# Reading a minibinder's interface with a BrnT toxin

A tryptophan sits on a strand of this target, its broad ring flanked by greasy side chains and acidic ones. What should a binder put against such a surface?

Our target is a bacterial BrnT family toxin: MQFEWDEAKNLENVRKHEIDFADVPEIFEGPMLIELDERFNYGEDRWFGIGLLGNGVAVVVWIERQNDVIRIISARRANRHERQRLKQYLSY

We start from a 66-residue minibinder that meets it with two helices: NNLSSAEKRRIFLLKMRSYVQHDVGFYQKYVREASRDGDAEALAEHQGYYEKAKKTLKRIEEKLAQ

This is the structural model for those sequences.
Amino acid sequence: MQFEWDEAKNLENVRKHEIDFADVPEIFEGPMLIELDERFNYGEDRWFGIGLLGNGVAVVVWIERQNDVIRIISARRANRHERQRLKQYLSY
Amino acid sequence: NNLSSAEKRRIFLLKMRSYVQHDVGFYQKYVREASRDGDAEALAEHQGYYEKAKKTLKRIEEKLAQ
């Protein structure tokens, strides 16, 4: 898969969450809790995922572009509840 | 490489399906345990995750059928 993003959104994400979208593709290489974000109906699905990034847990929001392209929308560190969700999932 | 963009997308969707199938099983187990233990708060929480996982799986399967 190929990854893309809006660079202005990336700069905002780095400022706000200290995560560079260039590092986010790693999340997709490991186990992930995935949910469809039903709040969007613009003709494209939006996905929410909890996964591993570096030595911690992160949340990523993405959309699918044409064919093999993933557009990263946002990424942040997981909160305690989200970390517990992934931890329980990995223990199953 | 020898894979088309459509083939790469399908492989990714199959990987997503595999993860979400695992989620469905995980949450189904926790719903059963919470029900057995009479833990109403855990039941409501995990029932919510279970329903979301089933909807997510359905959407992935729809995309794979296209």
């Amino acid at each position: 898969m190929q990854f893309e993003w809006d660079e202005a959104k990336n700069l905002e994400n780095v400022r706000k969450h200290e995560i560079d979208f260039a590092d986010v593709p790693e999340i997709f290489e490991g186990p992930m809790l995935i949910e469809l974000d039903e709040r969007f109906n613009y003709g494209e699905d939006r996905w929410f995922g909890i996964g591993l990034l570096g030595n911690g847990v992160a949340v990523v929001v993405w959309i699918e572009r044409q064919n093999d392209v993933i557009r990263i929308i946002s990424a942040r560190r997981a909160n305690r509840h989200e970390r517990q969700r992934l931890k329980q999932y990995l223990s199953y | 490489n020898n894979l088309s963009s459509a083939e790469k997308r399908r492989i990714f969707l199959l990987k997503m399906r595999s993860y979400v199938q695992h989620d469905v099983g995980f949450y189904q187990k926790y719903v059963r345990e919470a029900s057995r233990d009479g833990d109403a708060e855990a039941l409501a929480e995990h029932q919510g995750y279970y329903e979301k996982a089933k909807k997510t799986l359905k959407r992935i399967e729809e995309k794979l059928a296209q």

Every structure and every shift in binding here is computed, with no measurement to confirm it. The tryptophan is the target's Trp47. Each step edits the current lead, the best binder so far.

## 1. F26M

The binder's Phe26, on helix 1, rests against the target's Gln88, Tyr89 and Tyr92. What does F26M do to affinity?

It raises predicted affinity greatly, and the variant becomes the current lead. Methionine keeps those partners, while the binder's Tyr19 and His22 gain hydrogen bonds to Tyr89. A flexible chain may let the helix settle better.

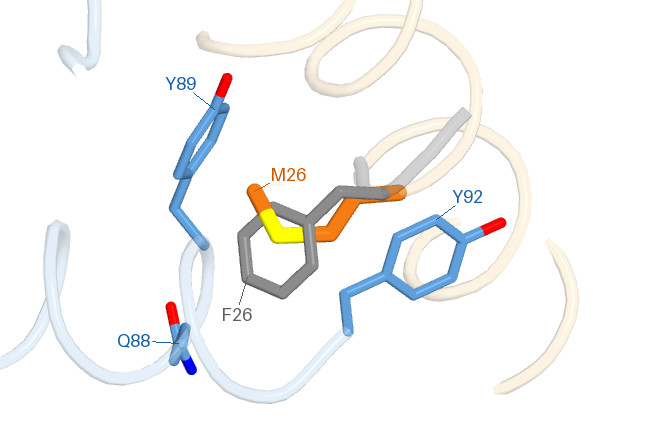
F26M beside target Gln88, Tyr89 and Tyr92, with the old side chain gray, the new one orange and target residues blue. Only one of the repeated predictions is pictured each time, with dashes for its possible hydrogen bonds; some don't hold up in repeat predictions, and the text doesn't count them.

## 2. R59S

On helix 2, Arg59 lies against the target's Leu36 and Trp47 and forms a salt bridge with Asp45. How does R59S stack up against the current lead?

Far behind in predicted binding. Serine only grazes Leu36, probably lacking both the reach and the charge this site favors.

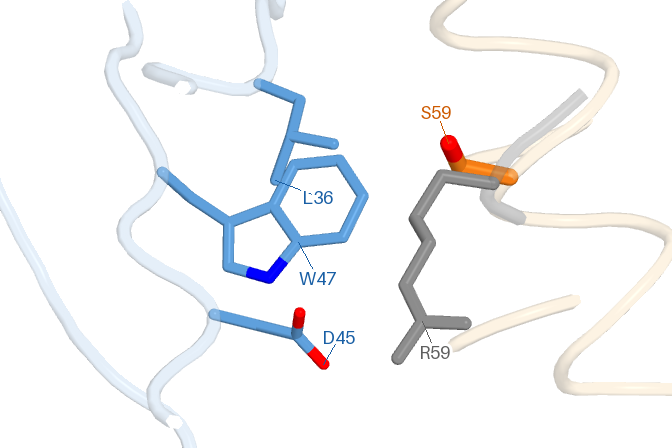
R59S with target Leu36, Asp45 and Trp47.

## 3. F12Y/K52V

Phe12 on helix 1 contacts the target's Met1, Phe28 and Ile70; Lys52 on helix 2 now only brushes its Glu35. Does F12Y/K52V retain, exceed or fall short of the lead's binding?

It is predicted to exceed it, and both edits carry forward. Tyr12 hydrogen-bonds to the target's Trp62 and Glu64, and Val52 sits against Glu35. The added hydroxyl plausibly helps, but we cannot divide the credit.

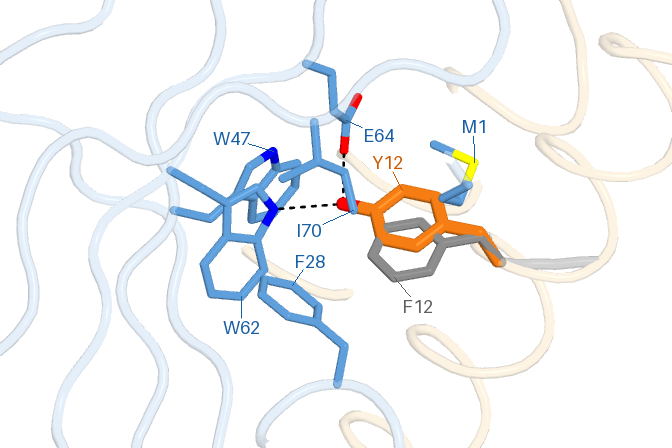
F12Y among target Met1, Phe28, Trp47, Trp62, Glu64 and Ile70.

## 4. I60S

Ile60 on helix 2 leans on the target's Trp47. What does I60S do to affinity?

Nothing meaningful in the prediction, so the lead stays. Serine hardly reaches the ring, suggesting that this particular contact is dispensable.

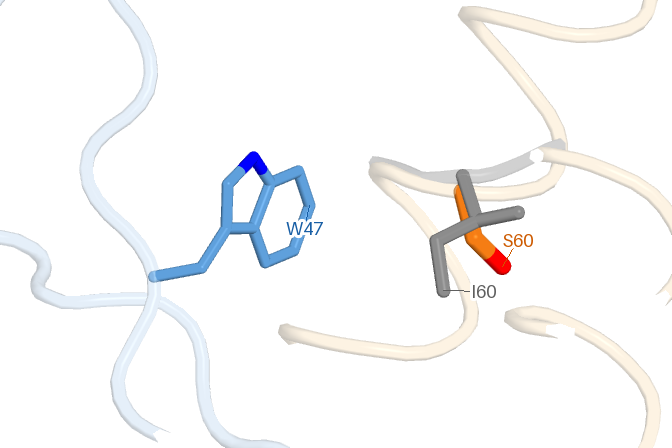
I60S beside target Trp47.

## 5. T56K

Thr56 on helix 2 nestles among the target's Ile34, Glu35, Leu36 and Trp47, hydrogen-bonding to Leu36's backbone. Where does T56K stand against the lead?

Far behind on computed binding, with no reliable placement on the target. Long, charged lysine probably cannot fit threonine's snug space.

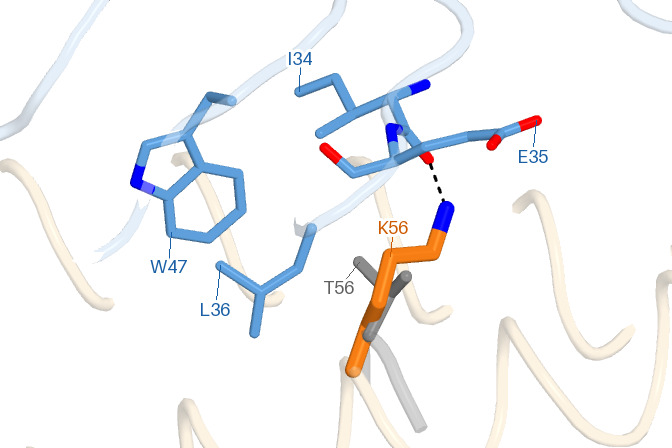
T56K with target Ile34, Glu35, Leu36 and Trp47.

## 6. G25L/K55H

The backbone of Gly25 on helix 1 hydrogen-bonds to the target's Tyr92, and Lys55 on helix 2 pairs with its Glu38. Does G25L/K55H match, beat or trail the lead?

It trails badly in predicted binding. Leucine touches Tyr92 without the hydrogen bond, and histidine trades the salt bridge for a hydrogen bond. Either change could be responsible.

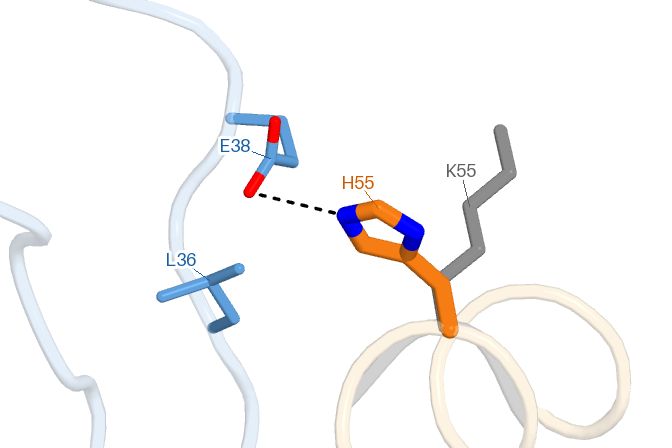
K55H near target Leu36 and Glu38.

## 7. Y19N/K55R

Tyr19 on helix 1 touches the target's Pro31 and Ile34 and hydrogen-bonds to Gly30 and Tyr89; binder Lys55 pairs with target Glu38. What does Y19N/K55R do to affinity?

Predicted affinity holds steady, and neither edit is kept. Arginine preserves the salt bridge. Asparagine gives up Gly30 and Pro31 but adds a side-chain bond to Tyr89, perhaps compensating.

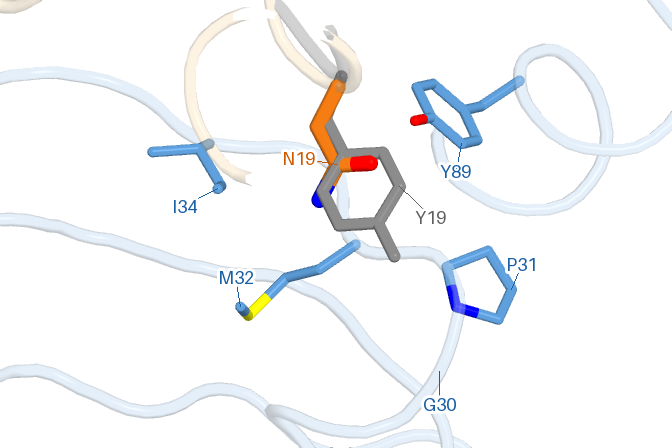
Y19N with target Gly30, Pro31, Met32, Ile34 and Tyr89.

## 8. Y49N

Tyr49 on helix 2 hydrogen-bonds to the target's His81 and lies against Arg85. How does Y49N compare with the lead?

Its modelled binding is weaker. Asparagine only skims the target's Glu35 and Arg85, and is likely too short to replace the ring.

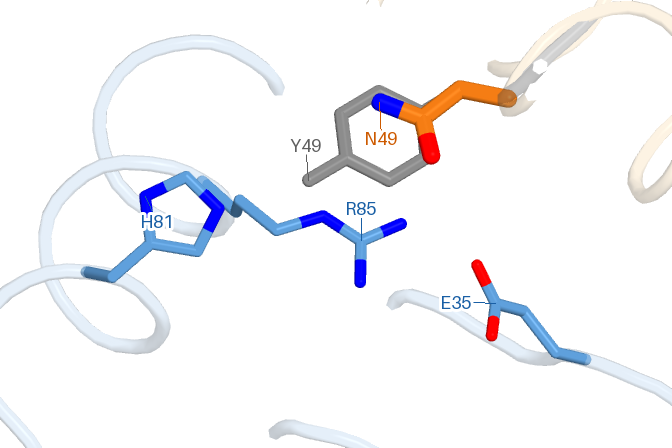
Y49N with target Glu35, His81 and Arg85.

## 9. Y30H

Tyr30 on helix 1 makes glancing contact with the target's Gln88 and Tyr92. Does Y30H retain, exceed or fall short of the lead's binding?

It is expected to retain it, leaving the lead unchanged. Histidine rests on Gln88, and this peripheral position seems to accept either ring.

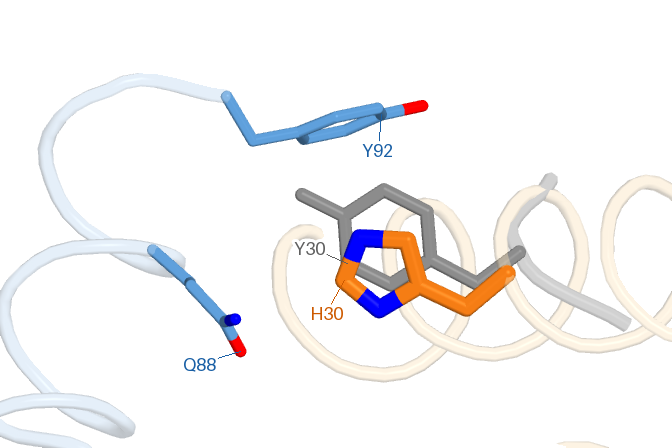
Y30H beside target Gln88 and Tyr92.

## 10. R9S/Y19S

On helix 1, Arg9 touches the target's Asn67, while Tyr19 spans its Gly30, Pro31, Ile34 and Tyr89. What does R9S/Y19S do to affinity?

Nothing appreciable is predicted, so the lead stands. Ser9 hydrogen-bonds to Asn67's backbone, while Ser19 keeps only faint contacts. Tyr19 may matter less than its contacts suggest, though the new bond could mask a loss.

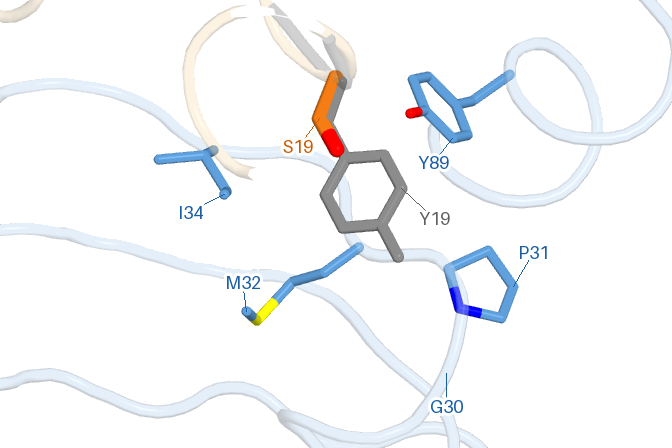
Y19S with target Gly30, Pro31, Met32, Ile34 and Tyr89.

## 11. D23Y/K63L

Asp23 on helix 1 touches the target's Tyr89. Lys63 on helix 2 lies on its Trp47 and forms salt bridges with Asp45 and Glu64. How does D23Y/K63L stack up?

Behind the lead in predicted binding. Tyr23 reaches the target's Leu33 and Ile34, bonding to the latter's backbone, but binder Tyr19 and Val20 lose Ile34. Leu63 keeps only Trp47. Lost charge pairing or crowding by tyrosine could explain it.

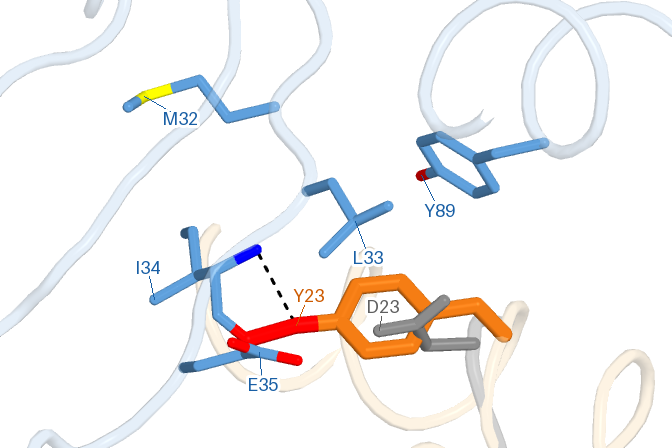
D23Y with target Met32, Leu33, Ile34, Glu35 and Tyr89.

## 12. D23Q

The lead still has Asp23 against the target's Tyr89. Does D23Q alone match, beat or trail it?

It beats it in computed binding and becomes the current lead. Glutamine keeps Tyr89, adds Leu33 and Ile34, and hydrogen-bonds to Ile34's backbone. It apparently reaches the same strand as tyrosine while being slim enough to leave its neighbors undisturbed.

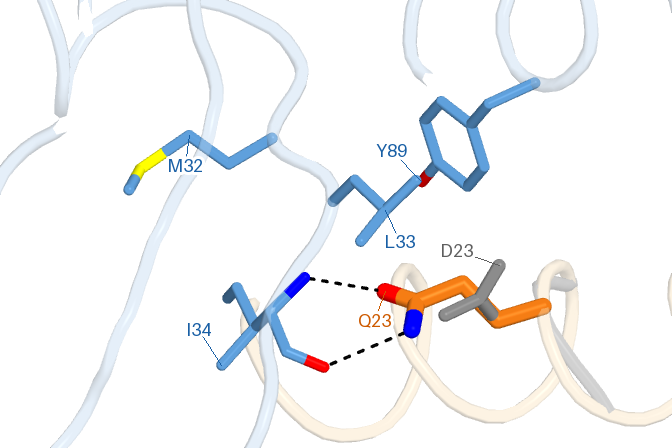
D23Q with target Met32, Leu33, Ile34 and Tyr89.

## 13. Y27H

Tyr27 on helix 1 hydrogen-bonds to the target's Arg85. What does Y27H do to affinity?

Modelled affinity holds steady, and tyrosine stays. Histidine finds no lasting partner, and binder Glu45 loses its bond to target His81. Such bonds may add little where water can replace them.

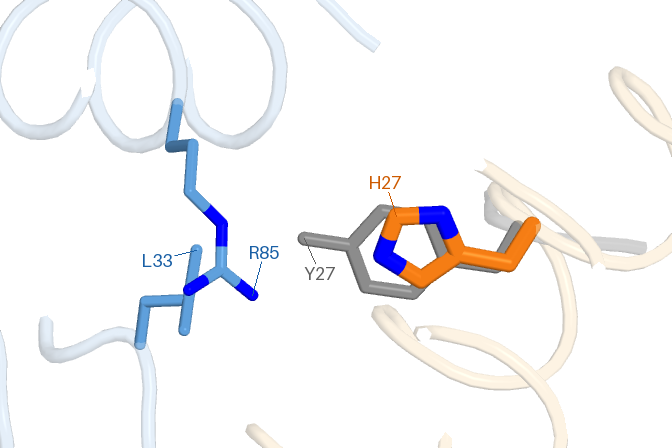
Y27H near target Leu33 and Arg85.

## 14. H22Q/I60K

His22 on helix 1 contacts the target's Tyr89 and Tyr92, bonding to Tyr89's backbone; binder Ile60 touches target Trp47. Where does H22Q/I60K stand?

Far behind the lead on predicted binding. Gln22 loses hold of the target, while Lys60 leaves Trp47 to pair with Glu64. Since serine was tolerated at 60, losing His22 is suspect, but lysine could itself disturb the fit.

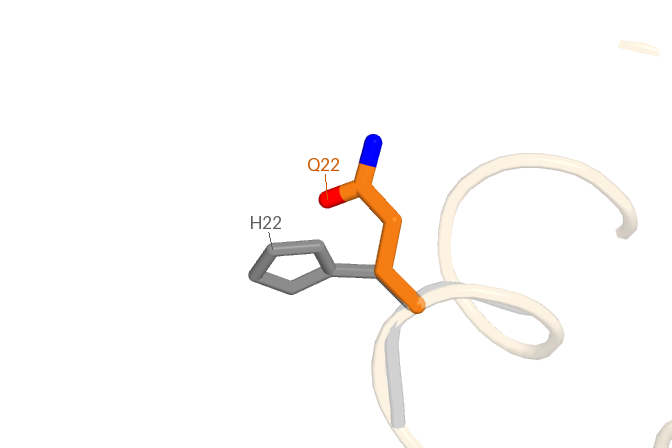
H22Q, with the old binder laid onto the new pose and no target residue near enough to draw.

## 15. M16F

Met16 on helix 1 fits against the target's Ile34 and Trp47. Does M16F retain, exceed or fall short of the lead's binding?

It is predicted to fall far short, and no trustworthy bound arrangement emerges. Both residues are hydrophobic, so the rigid ring's shape is the likely problem.

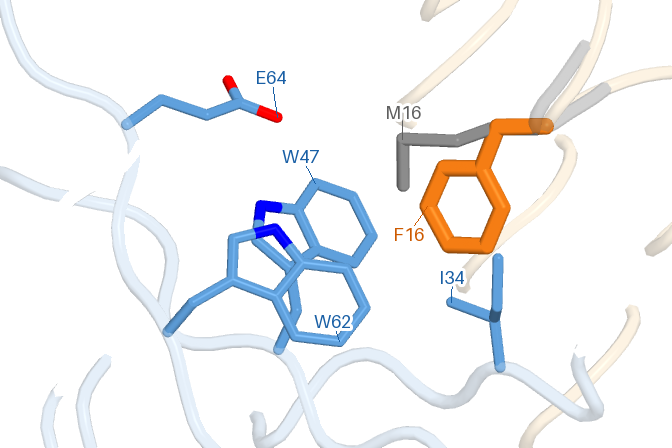
M16F laid onto the earlier design's pose, with target Ile34, Trp47, Trp62 and Glu64.

## 16. Q23I/E45L

Binder Gln23 contacts the target's Leu33, Ile34 and Tyr89; Glu45 on helix 2 hydrogen-bonds to its His81. What does Q23I/E45L do to affinity?

It lowers predicted affinity. Ile23 loses Ile34, backbone bond included, and Leu45 has no stable contact. Isoleucine's inability to hydrogen-bond through its side chain is a plausible cause, although the edits are not separated.

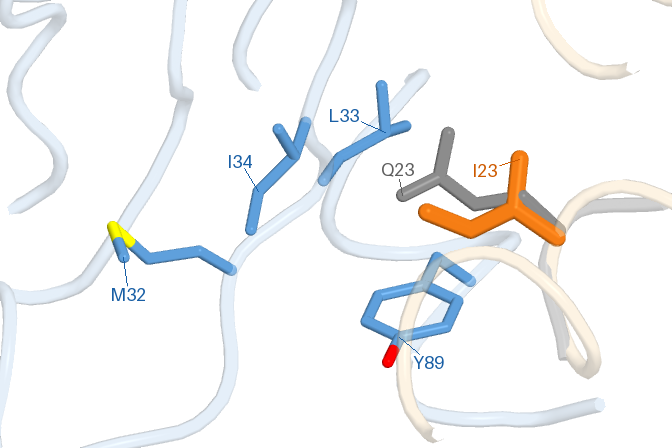
Q23I with target Met32, Leu33, Ile34 and Tyr89.

## 17. R59K

Back to binder Arg59, which lies along the target's Leu36 and Trp47 and pairs with Asp45. How does R59K compare with the lead?

Roughly level in computed binding, so arginine remains. Lysine preserves both packing and salt bridge. Set beside serine, this suggests that a long, positive side chain is what counts.

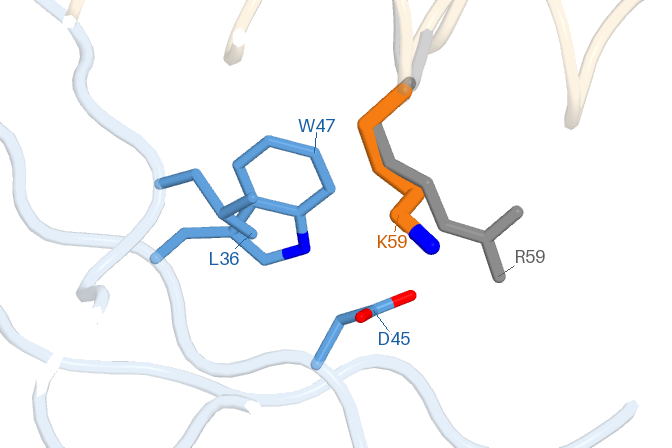
R59K with target Leu36, Asp45 and Trp47.

## 18. S5R

Ser5, early in helix 1, tucks against the target's loop at Asn67 and Asp68, hydrogen-bonding to the latter. Does S5R match, beat or trail the lead?

It trails by a wide margin in predicted binding. Arginine touches Asp68 without bonding, and binder Tyr12 loses its bond to target Glu64. The bulk probably shifts the helix despite the complementary charge.

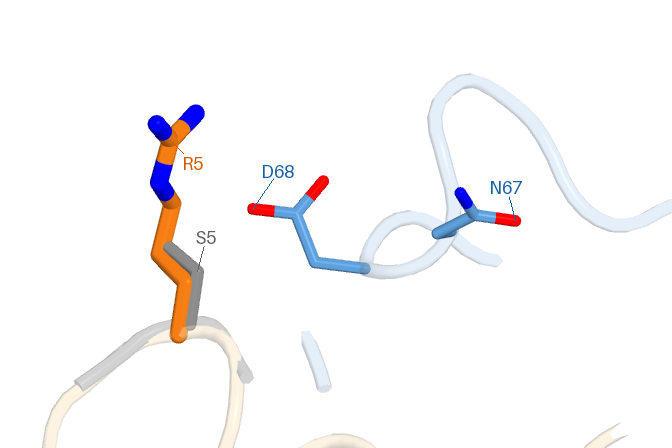
S5R beside target Asn67 and Asp68.

## 19. Y49H

Binder Tyr49 still bonds to the target's His81 and rests on Arg85. What does Y49H do to affinity?

Predicted affinity is essentially unchanged, and the edit is not kept. Histidine gives up His81 but both packs against and hydrogen-bonds to Arg85. Given the asparagine result, a ring against Arg85 seems to be the useful feature.

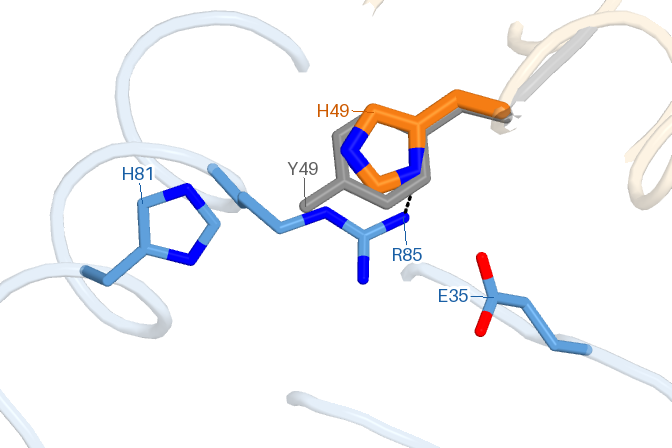
Y49H with target Glu35, His81 and Arg85.

## What does this target want?

The best design overall is the lead from step 12, carrying F12Y/D23Q/F26M/K52V and predicted to bind far better than the start: NNLSSAEKRRIYLLKMRSYVQHQVGMYQKYVREASRDGDAEALAEHQGYYEVAKKTLKRIEEKLAQ

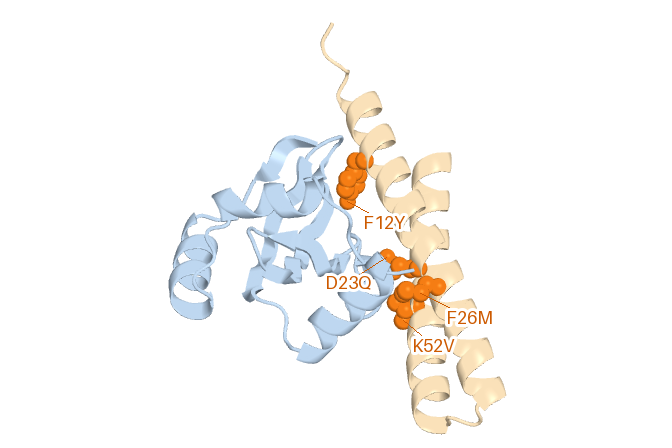
The final complex, with the target pale blue, the binder pale orange and side chains that differ from the start as orange spheres.

On the binder's helix 1, the predictions favor flexible methionine at 16, against the target's Ile34 and Trp47, and at 26, against its Tyr89 and Tyr92. They favor glutamine at 23 to reach the target's strand backbone, and a small hydrogen-bonding residue at 5. Tyrosine at 12 and histidine at 22 also look useful, though only paired edits support them.

On helix 2, they favor compact threonine at 56, a long positive side chain at 59 and a polar ring at 49. Paired edits give weaker support to valine at 52 and to positive charges at 55 and 63, facing the target's acids.

Binder positions 9, 19, 27 and 30 appear more forgiving, and 60 accepts serine. What the predictions discourage is added bulk at 5, 16 or 56, short side chains at 49 or 59, and probably any edit that gives up a salt bridge to the target's Glu38 or Asp45.